The target is an Arabidopsis protein of the alpha/beta-hydrolase superfamily.

Target sequence: MAASGSRNNRADEPGFVVQPKGEHRVIIVWLHDKDERSSDSLQFVEQLNLKNVKWICPSLVFPDSFIKGVGGLGMGAAVALHFATSCALNHYTINPRVVVGISGWLSNSGSLKRSIESASHGAPARAASQSIFITHGICDSVPHPCDCGEEAVLSLREAGFRDVKFTPFARFGPTTHENNRNVMVKSWLEEKLQLDVTIP

Starting nanobody, numbered sequentially along the chain: QVQLAETGGGLVQPGGARTLSCAASESISSNYVFGWYRQAPGKPRELVAEIFMRIVNGYGDSLKGRFTISRDNAANTVNLQMNNLAPEDTALYYCNAVRYSRASEEDYWGQGTQVTVSS

Here is the predicted structure of the unmutated complex.
Amino acid sequence: MAASGSRNNRADEPGFVVQPKGEHRVIIVWLHDKDERSSDSLQFVEQLNLKNVKWICPSLVFPDSFIKGVGGLGMGAAVALHFATSCALNHYTINPRVVVGISGWLSNSGSLKRSIESASHGAPARAASQSIFITHGICDSVPHPCDCGEEAVLSLREAGFRDVKFTPFARFGPTTHENNRNVMVKSWLEEKLQLDVTIP
Amino acid sequence: QVQLAETGGGLVQPGGARTLSCAASESISSNYVFGWYRQAPGKPRELVAEIFMRIVNGYGDSLKGRFTISRDNAANTVNLQMNNLAPEDTALYYCNAVRYSRASEEDYWGQGTQVTVSS
Repeated sequence: MAASGSRNNRADEPGFVVQPKGEHRVIIVWLHDKDERSSDSLQFVEQLNLKNVKWICPSLVFPDSFIKGVGGLGMGAAVALHFATSCALNHYTINPRVVVGISGWLSNSGSLKRSIESASHGAPARAASQSIFITHGICDSVPHPCDCGEEAVLSLREAGFRDVKFTPFARFGPTTHENNRNVMVKSWLEEKLQLDVTIP
Repeated sequence: QVQLAETGGGLVQPGGARTLSCAASESISSNYVFGWYRQAPGKPRELVAEIFMRIVNGYGDSLKGRFTISRDNAANTVNLQMNNLAPEDTALYYCNAVRYSRASEEDYWGQGTQVTVSS
């Protein structure tokens, strides 16, 4: 691979892990600048020639067609939702285009609107640009995670996330109900990301 | 099984307002998603608004802010408040309910009520 002098911003460039010289005692994550790539980080950390350090040089250059979303189920959904709101607050340099939360919750729901309003310039616009799909199993008893899904939706909308979809699903029973939920998530992602559709 | 009956349709002047009401035949609980749909002649049926618990969804940029869905649990009705009506809002309006249980998702539909906005 002829990487020298490439000017195409190869979006598929992987991150790098530099193994420690000698005993592994420290992990340092080195993030390249906005207009650089993980290979620039690699060059820098190798020039330091430090012993005992494992370097992780993640790529911050994302192809616009490959990494545009975050999602999860249960606790993974709660992490995905928290990450999305943190991106809107400019705690990270990326802002997901799509977010999927299956049976999750929003841990910062009580403060989110105030945080967006007091955050750095552009936070309301970053929130408004995200598309979020939350789905949750219907509840027959109290207390129940279903209320967490509703609370997450209402908190996001109040804070300025303009495209938040919610759909309940039948929580138990034959796999066809989970398939219906998954078909809804699949179709939503295909629409929001303009993906090629699968024809059965 | 739930039976749904729509009322409130009829002829309306442009710019006018109208409230559609959907009466359910049985007491309804938080396990229903209620929706109002409409179908203009020669067009596919489209979702106008839906309500689940405290979550309200409106659809279509031209409909936002003009159409509001609400639930009246005491009256056992689901209402659609329509404001600033225009001739393009002329359609047959349907009430829908989806009942979710642990093992099933069941659709119920009303017969529809016609709203006609004169030019």

All structures and outcomes here are computed from predicted models of the complex, not measured.

What happens when the nanobody's CDR2 changes from M to R at position 53, where methionine rests against the target's helical E150? The mutant is predicted to bind more tightly and becomes the incumbent, the best design so far and the basis for the next step. R53 keeps that contact and forms salt bridges with target D147 and E150, so a positive charge probably suits this acidic patch. The binder's neighboring R54 gives up its bonds to E150, while its N57 gains a hydrogen bond to the backbone of target F166.

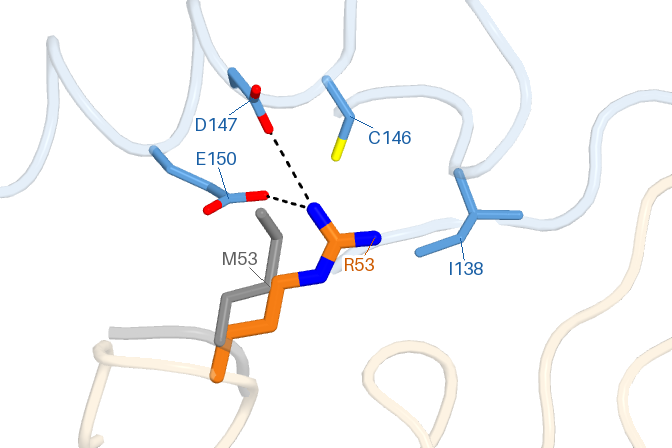
M to R at position 53 near target D147 and E150, with the old side chain gray, the new one orange and target residues blue. These views use one predicted model apiece and draw its polar contacts as dashes; the discussion ignores those that don't recur across predictions.

How does I to N at position 55 fare, given that this CDR2 isoleucine nestles against target E150, V153, L154 and F166? Predicted affinity falls sharply, and the incumbent stays. No reliable pose emerges, but a polar amide is probably a poor partner for this largely hydrophobic spot between helix and strand.

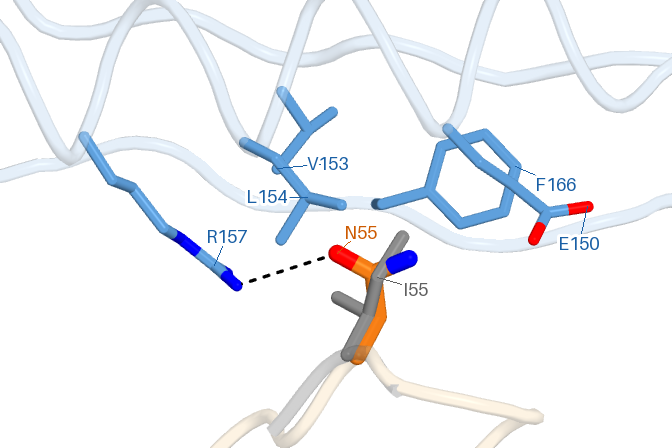
I to N at position 55, with target E150, V153, L154 and F166.

What about R to P at position 53, Y to E at 59 and A to Q at 103 together? R53 holds the salt bridges, Y59 grazes target K165, and A103 in CDR3 skims the target loop around F172. The combination is predicted to bind far more weakly and is dropped. Its placement is uncertain, and although proline cannot supply arginine's charge, no single mutation can be blamed.

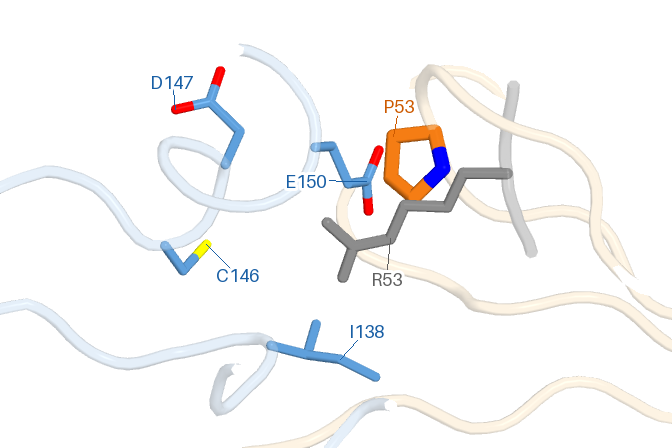
R to P at position 53, beside target D147 and E150.

What follows from E to G at position 105, where the CDR3 glutamate lies against target A170 and hydrogen-bonds to its backbone and to N180? Predicted affinity falls, so the glutamate stays. Glycine makes no lasting contact with the target, which suggests that those polar links help anchor CDR3.

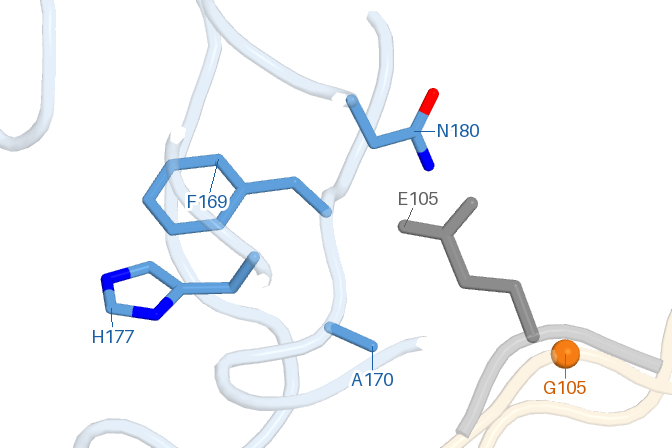
E to G at position 105, near target A170 and N180.

How does the design respond to R to Y at position 53, the residue paired with target D147 and E150? It is predicted to bind much more weakly, and the mutation is discarded. The model finds no convincing arrangement for the complex. Tyrosine offers bulk and a hydroxyl but no positive charge, and its rigid ring may fit poorly where flexible arginine or methionine can lie.

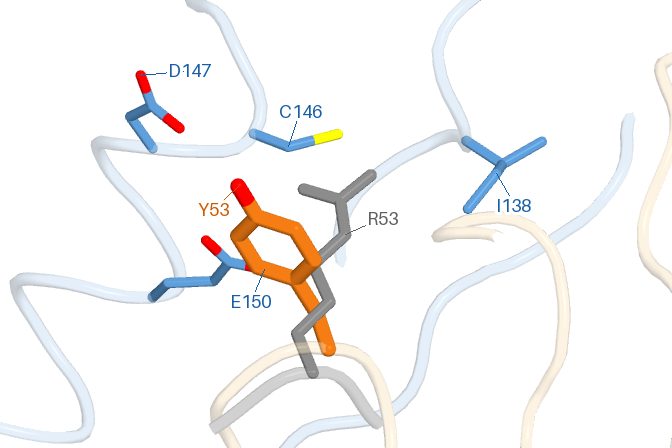
R to Y at position 53, beside target D147 and E150.

What does I to P at position 55 do to the contact with target E150, V153, L154 and F166? Predicted affinity falls steeply, leaving the incumbent in place. With no trustworthy pose, the reason is an inference: proline is nonpolar, but it has less reach than isoleucine and may distort the CDR2 backbone.

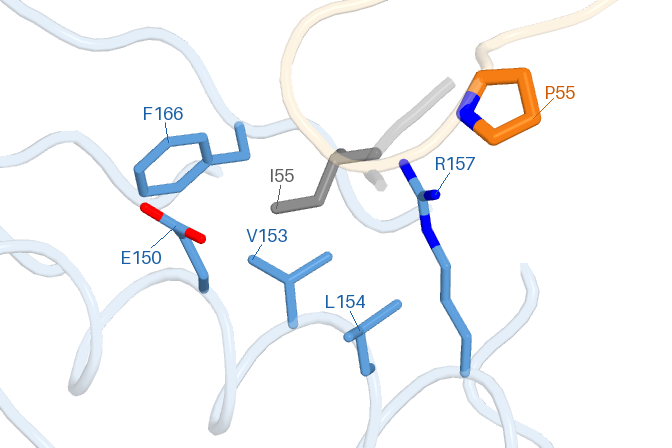
I to P at position 55, laid onto the incumbent's pose near target V153, L154 and F166.

What if CDR3 takes S to P at position 101, A to Y at 103 and E to L at 105? S101 brushes target I138, C139 and A170, A103 skims the F172 loop, and E105 bonds to A170 and N180. This variant is predicted to bind far more weakly and is set aside. It cannot be placed with confidence. Leucine cannot make glutamate's hydrogen bonds, but the proline or the bulky tyrosine could also be responsible.

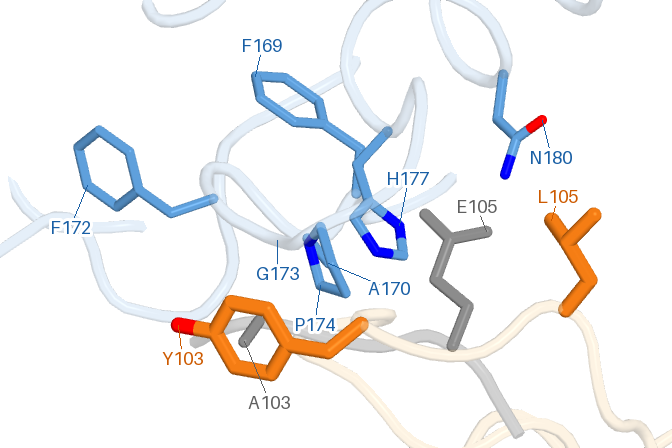
E to L at position 105 and A to Y at 103, laid onto the incumbent's pose near target A170, F172 and N180.

And A to V at position 103 alone, where alanine has only glancing contact with target A170, F172, G173 and P174? Predicted affinity is essentially unchanged, so the incumbent stands. Valine merely brushes target R171 and F172, and its extra hydrophobic bulk seems to find little to engage.

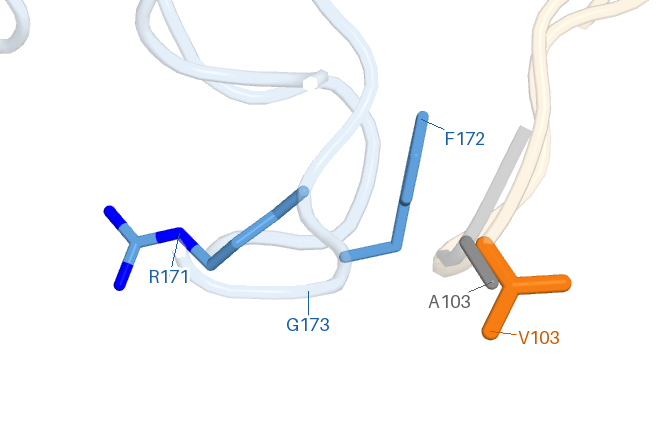
A to V at position 103, near target R171, F172 and G173.

What comes of reversing a CDR3 charge with R to E at position 102? The arginine leans on target C139 and F172 and shares a backbone-to-backbone hydrogen bond with F172. Predicted affinity rises, and this design takes over as the incumbent. E102 preserves those contacts and adds a backbone bond with target R171. A negative side chain may be more comfortable near that arginine, although no salt bridge appears.

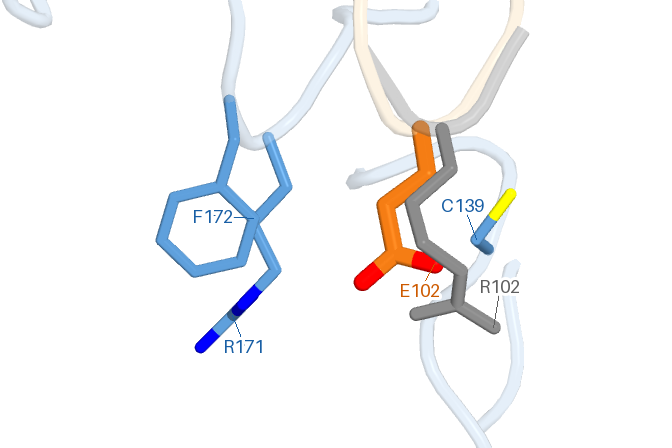
R to E at position 102, with target C139, R171 and F172.

What is the joint effect of V to L at position 33, S to T at 101 and A to D at 103? V33 in CDR1 sits against target P168, while the other two lightly touch the target's loops. Predicted affinity holds about level, and none of the three is kept. L33 leaves P168 and only grazes target T167, while T101 and D103 remain peripheral. Binder F52 and E102 also shed contacts, so these losses are either minor or offset in ways the contacts do not show.

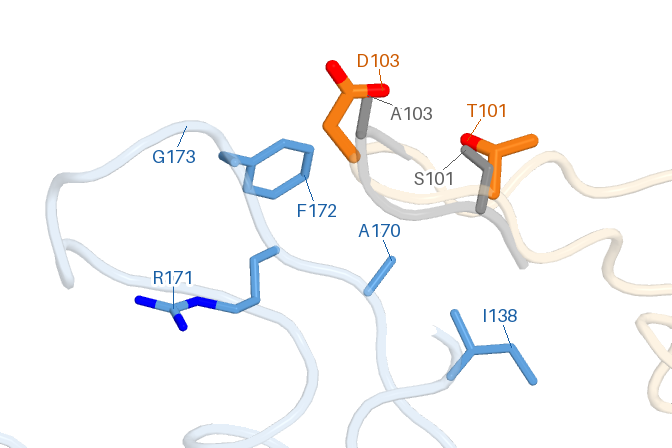
A to D at position 103 and S to T at 101, near target I138, A170, R171 and F172.

Does Y to L at position 59 matter, when the tyrosine just brushes target K165? The mutant is predicted to bind about as tightly as the incumbent, which is retained. Leucine has no persistent contact with the target, suggesting that the ring contributes little here.

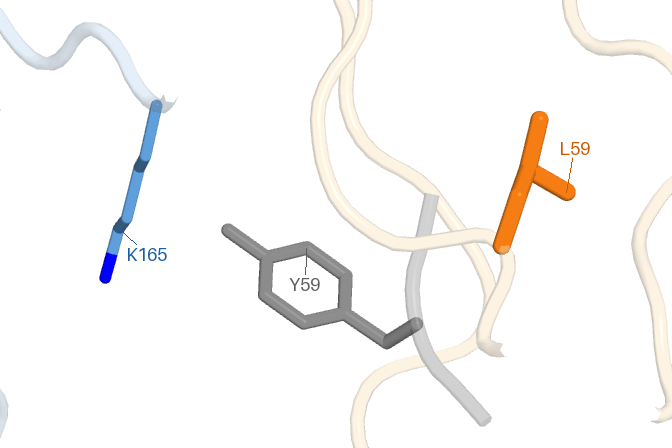
Y to L at position 59, near target K165.

How about I to A at position 55, where isoleucine in the current incumbent meets target E150, V153 and F166? The design is predicted to bind far more weakly and goes no further. No dependable pose is found. A lone methyl group probably leaves too much of the hydrophobic patch uncovered.

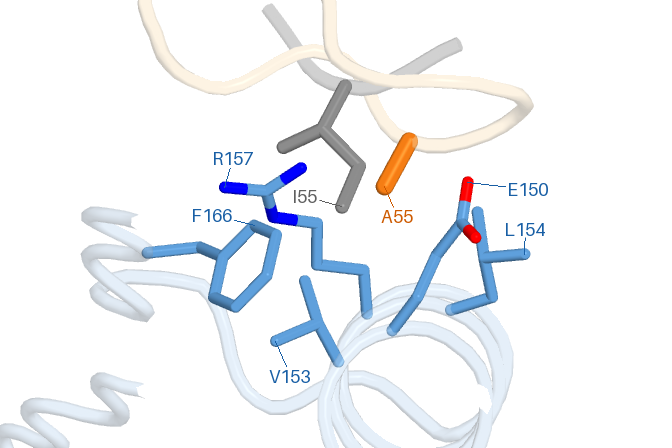
I to A at position 55, with target E150, V153 and F166.

What does I to M at position 55 bring to that same trio of target residues? Predicted affinity falls, though less than with asparagine, proline or alanine, and isoleucine stays. Methionine reaches all three, but binder F52 loses its contact with target E150. A sizeable hydrophobic side chain seems to preserve the pose, with isoleucine's branched shape perhaps fitting more snugly.

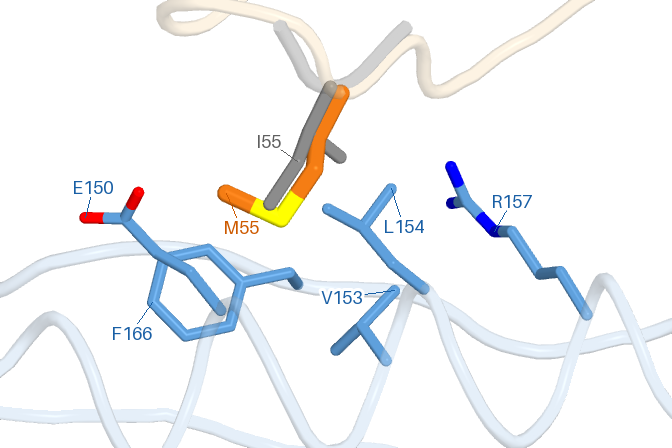
M replacing I at position 55, with target E150, V153 and F166.

Where does Y to P at position 100 lead, given that this CDR3 ring lies across target I138, P168 and F169? Predicted affinity falls a long way, and the mutation is rejected. Proline contacts only target A170, and binder E102 loses its hold on C139 and its backbone bonds to R171 and F172. Binder R54 gains a salt bridge with target E151, but the damage probably comes from both the missing ring and a disturbed loop.

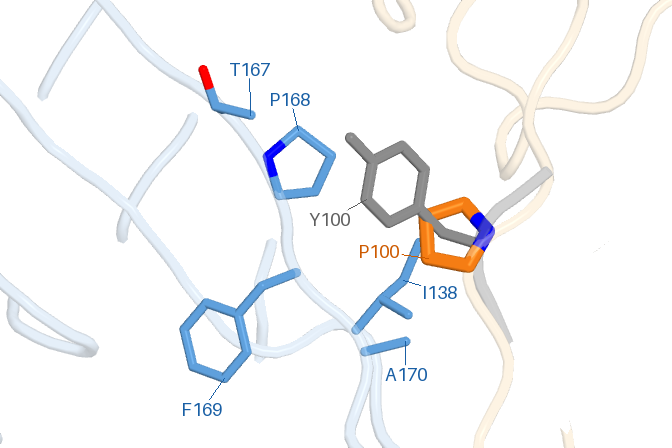
Y to P at position 100, near target I138, P168, F169 and A170.

What results from F to L at position 52, a CDR2 residue that spans target I138, C146, E150, F166 and P168? The mutant is predicted to bind more weakly, so phenylalanine remains. Leucine retains only F166 and P168, apparently too small to bridge from the target's strand to its helix and the I138 loop.

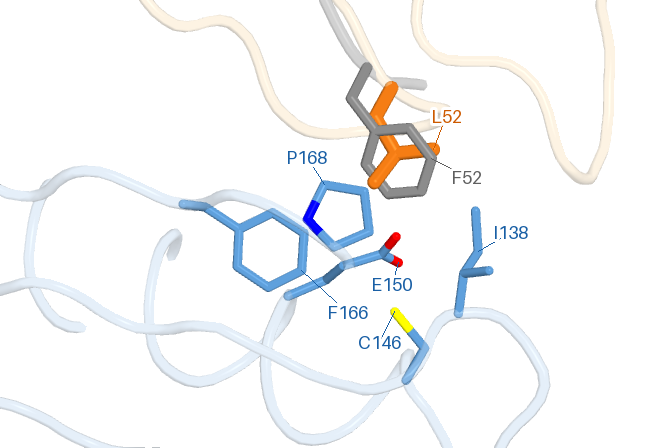
F to L at position 52, among target I138, C146, E150, F166 and P168.

How do N to R at position 57, S to G at 101 and E to Q at 102 work together? N57 hydrogen-bonds to target R157 and the F166 backbone, S101 makes light loop contacts, and E102 pairs with the backbone of target R171 and F172. Predicted affinity falls heavily, and the incumbent is kept. R57 loses the hydrogen bonds and puts a positive charge near target K165, while G101 and Q102 only skim the surface. Binder R54 regains its bonds to target E150, but repulsion and lost anchors plausibly outweigh that, with no mutation isolated as the cause.

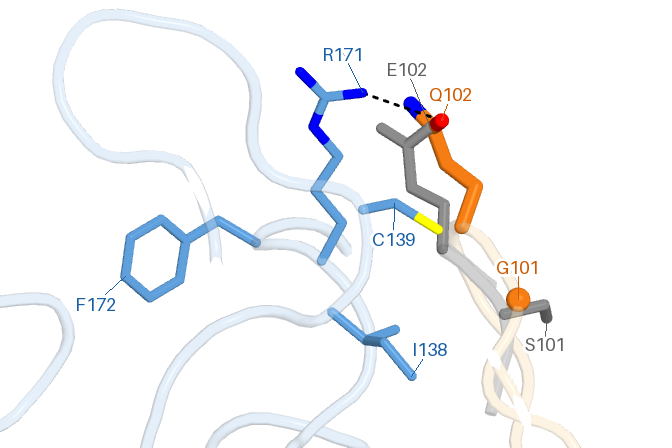
E to Q at position 102 and S to G at 101, near target I138, C139, R171 and F172.

What about G to D at position 58, A to D at 103 and D to S at 107? Of the old residues, only A103 reaches the target, lightly, around F172. The trio is predicted to bind more tightly and is carried forward as the new incumbent. D103 settles against target F172 and makes a backbone hydrogen bond to H177, and binder R54 forms a salt bridge with target E151. D58 and S107 make no sustained contact. Even so, D103 cannot take the credit alone, since it also appeared in a combination with no predicted gain.

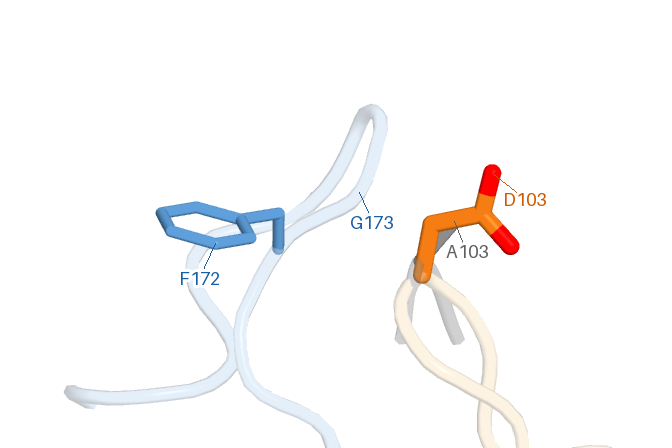
A to D at position 103, beside target F172 and G173.

What happens with R to N at position 53, where arginine still bridges to target D147 and E150? Predicted affinity falls markedly, and the incumbent stands. Asparagine hydrogen-bonds to E150 but forms no salt bridges, and binder R54 loses its own with target E151. A short, neutral amide seems to lack both the reach and the charge that suit this helix.

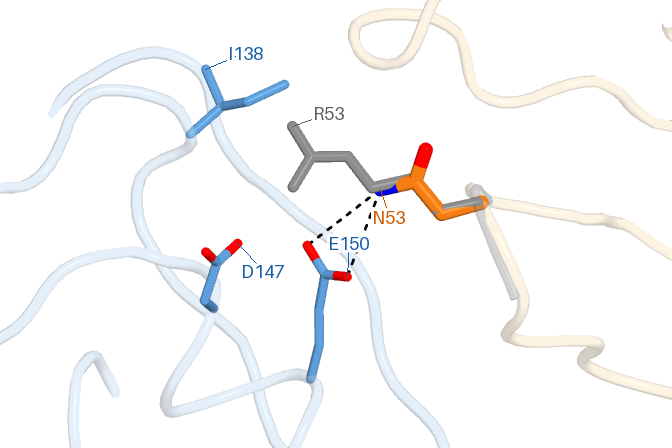
R to N at position 53, near target D147 and E150.

The best design overall carries M to R at position 53, G to D at 58, R to E at 102, A to D at 103 and D to S at 107. It is predicted to bind far more tightly than the starting nanobody, and its modelled interface is moderately confident.

Final sequence: QVQLAETGGGLVQPGGARTLSCAASESISSNYVFGWYRQAPGKPRELVAEIFRRIVNDYGDSLKGRFTISRDNAANTVNLQMNNLAPEDTALYYCNAVRYSEDSEESYWGQGTQVTVSS

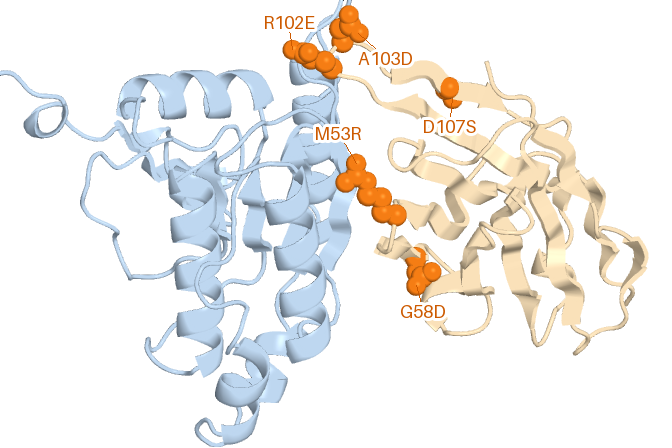
The whole final complex, with the target pale blue, the binder pale orange and the side chains that differ from the start as orange spheres.

For this target, the predictions favor a long, positive side chain at binder position 53, facing the acidic D147 and E150. Beside it, they favor isoleucine at 55 against target V153, L154 and F166, and aromatic rings at 52 and 100 over target I138 and P168. In CDR3, glutamate is preferred over arginine at 102, along the target's R171 and F172, and glutamate at 105 supplies hydrogen bonds to A170 and N180. Asparagine at 57 and aspartate at 103 fit the modelled interface, though neither was tested in isolation, while 59 and 103 tolerate some change.

The predictions argue against tyrosine or asparagine at 53, small or polar residues at 55, a smaller side chain at 52, glycine at 105 and proline at 55 or 100. More tentatively, they also disfavor a positive charge at 57, close to the target's K165.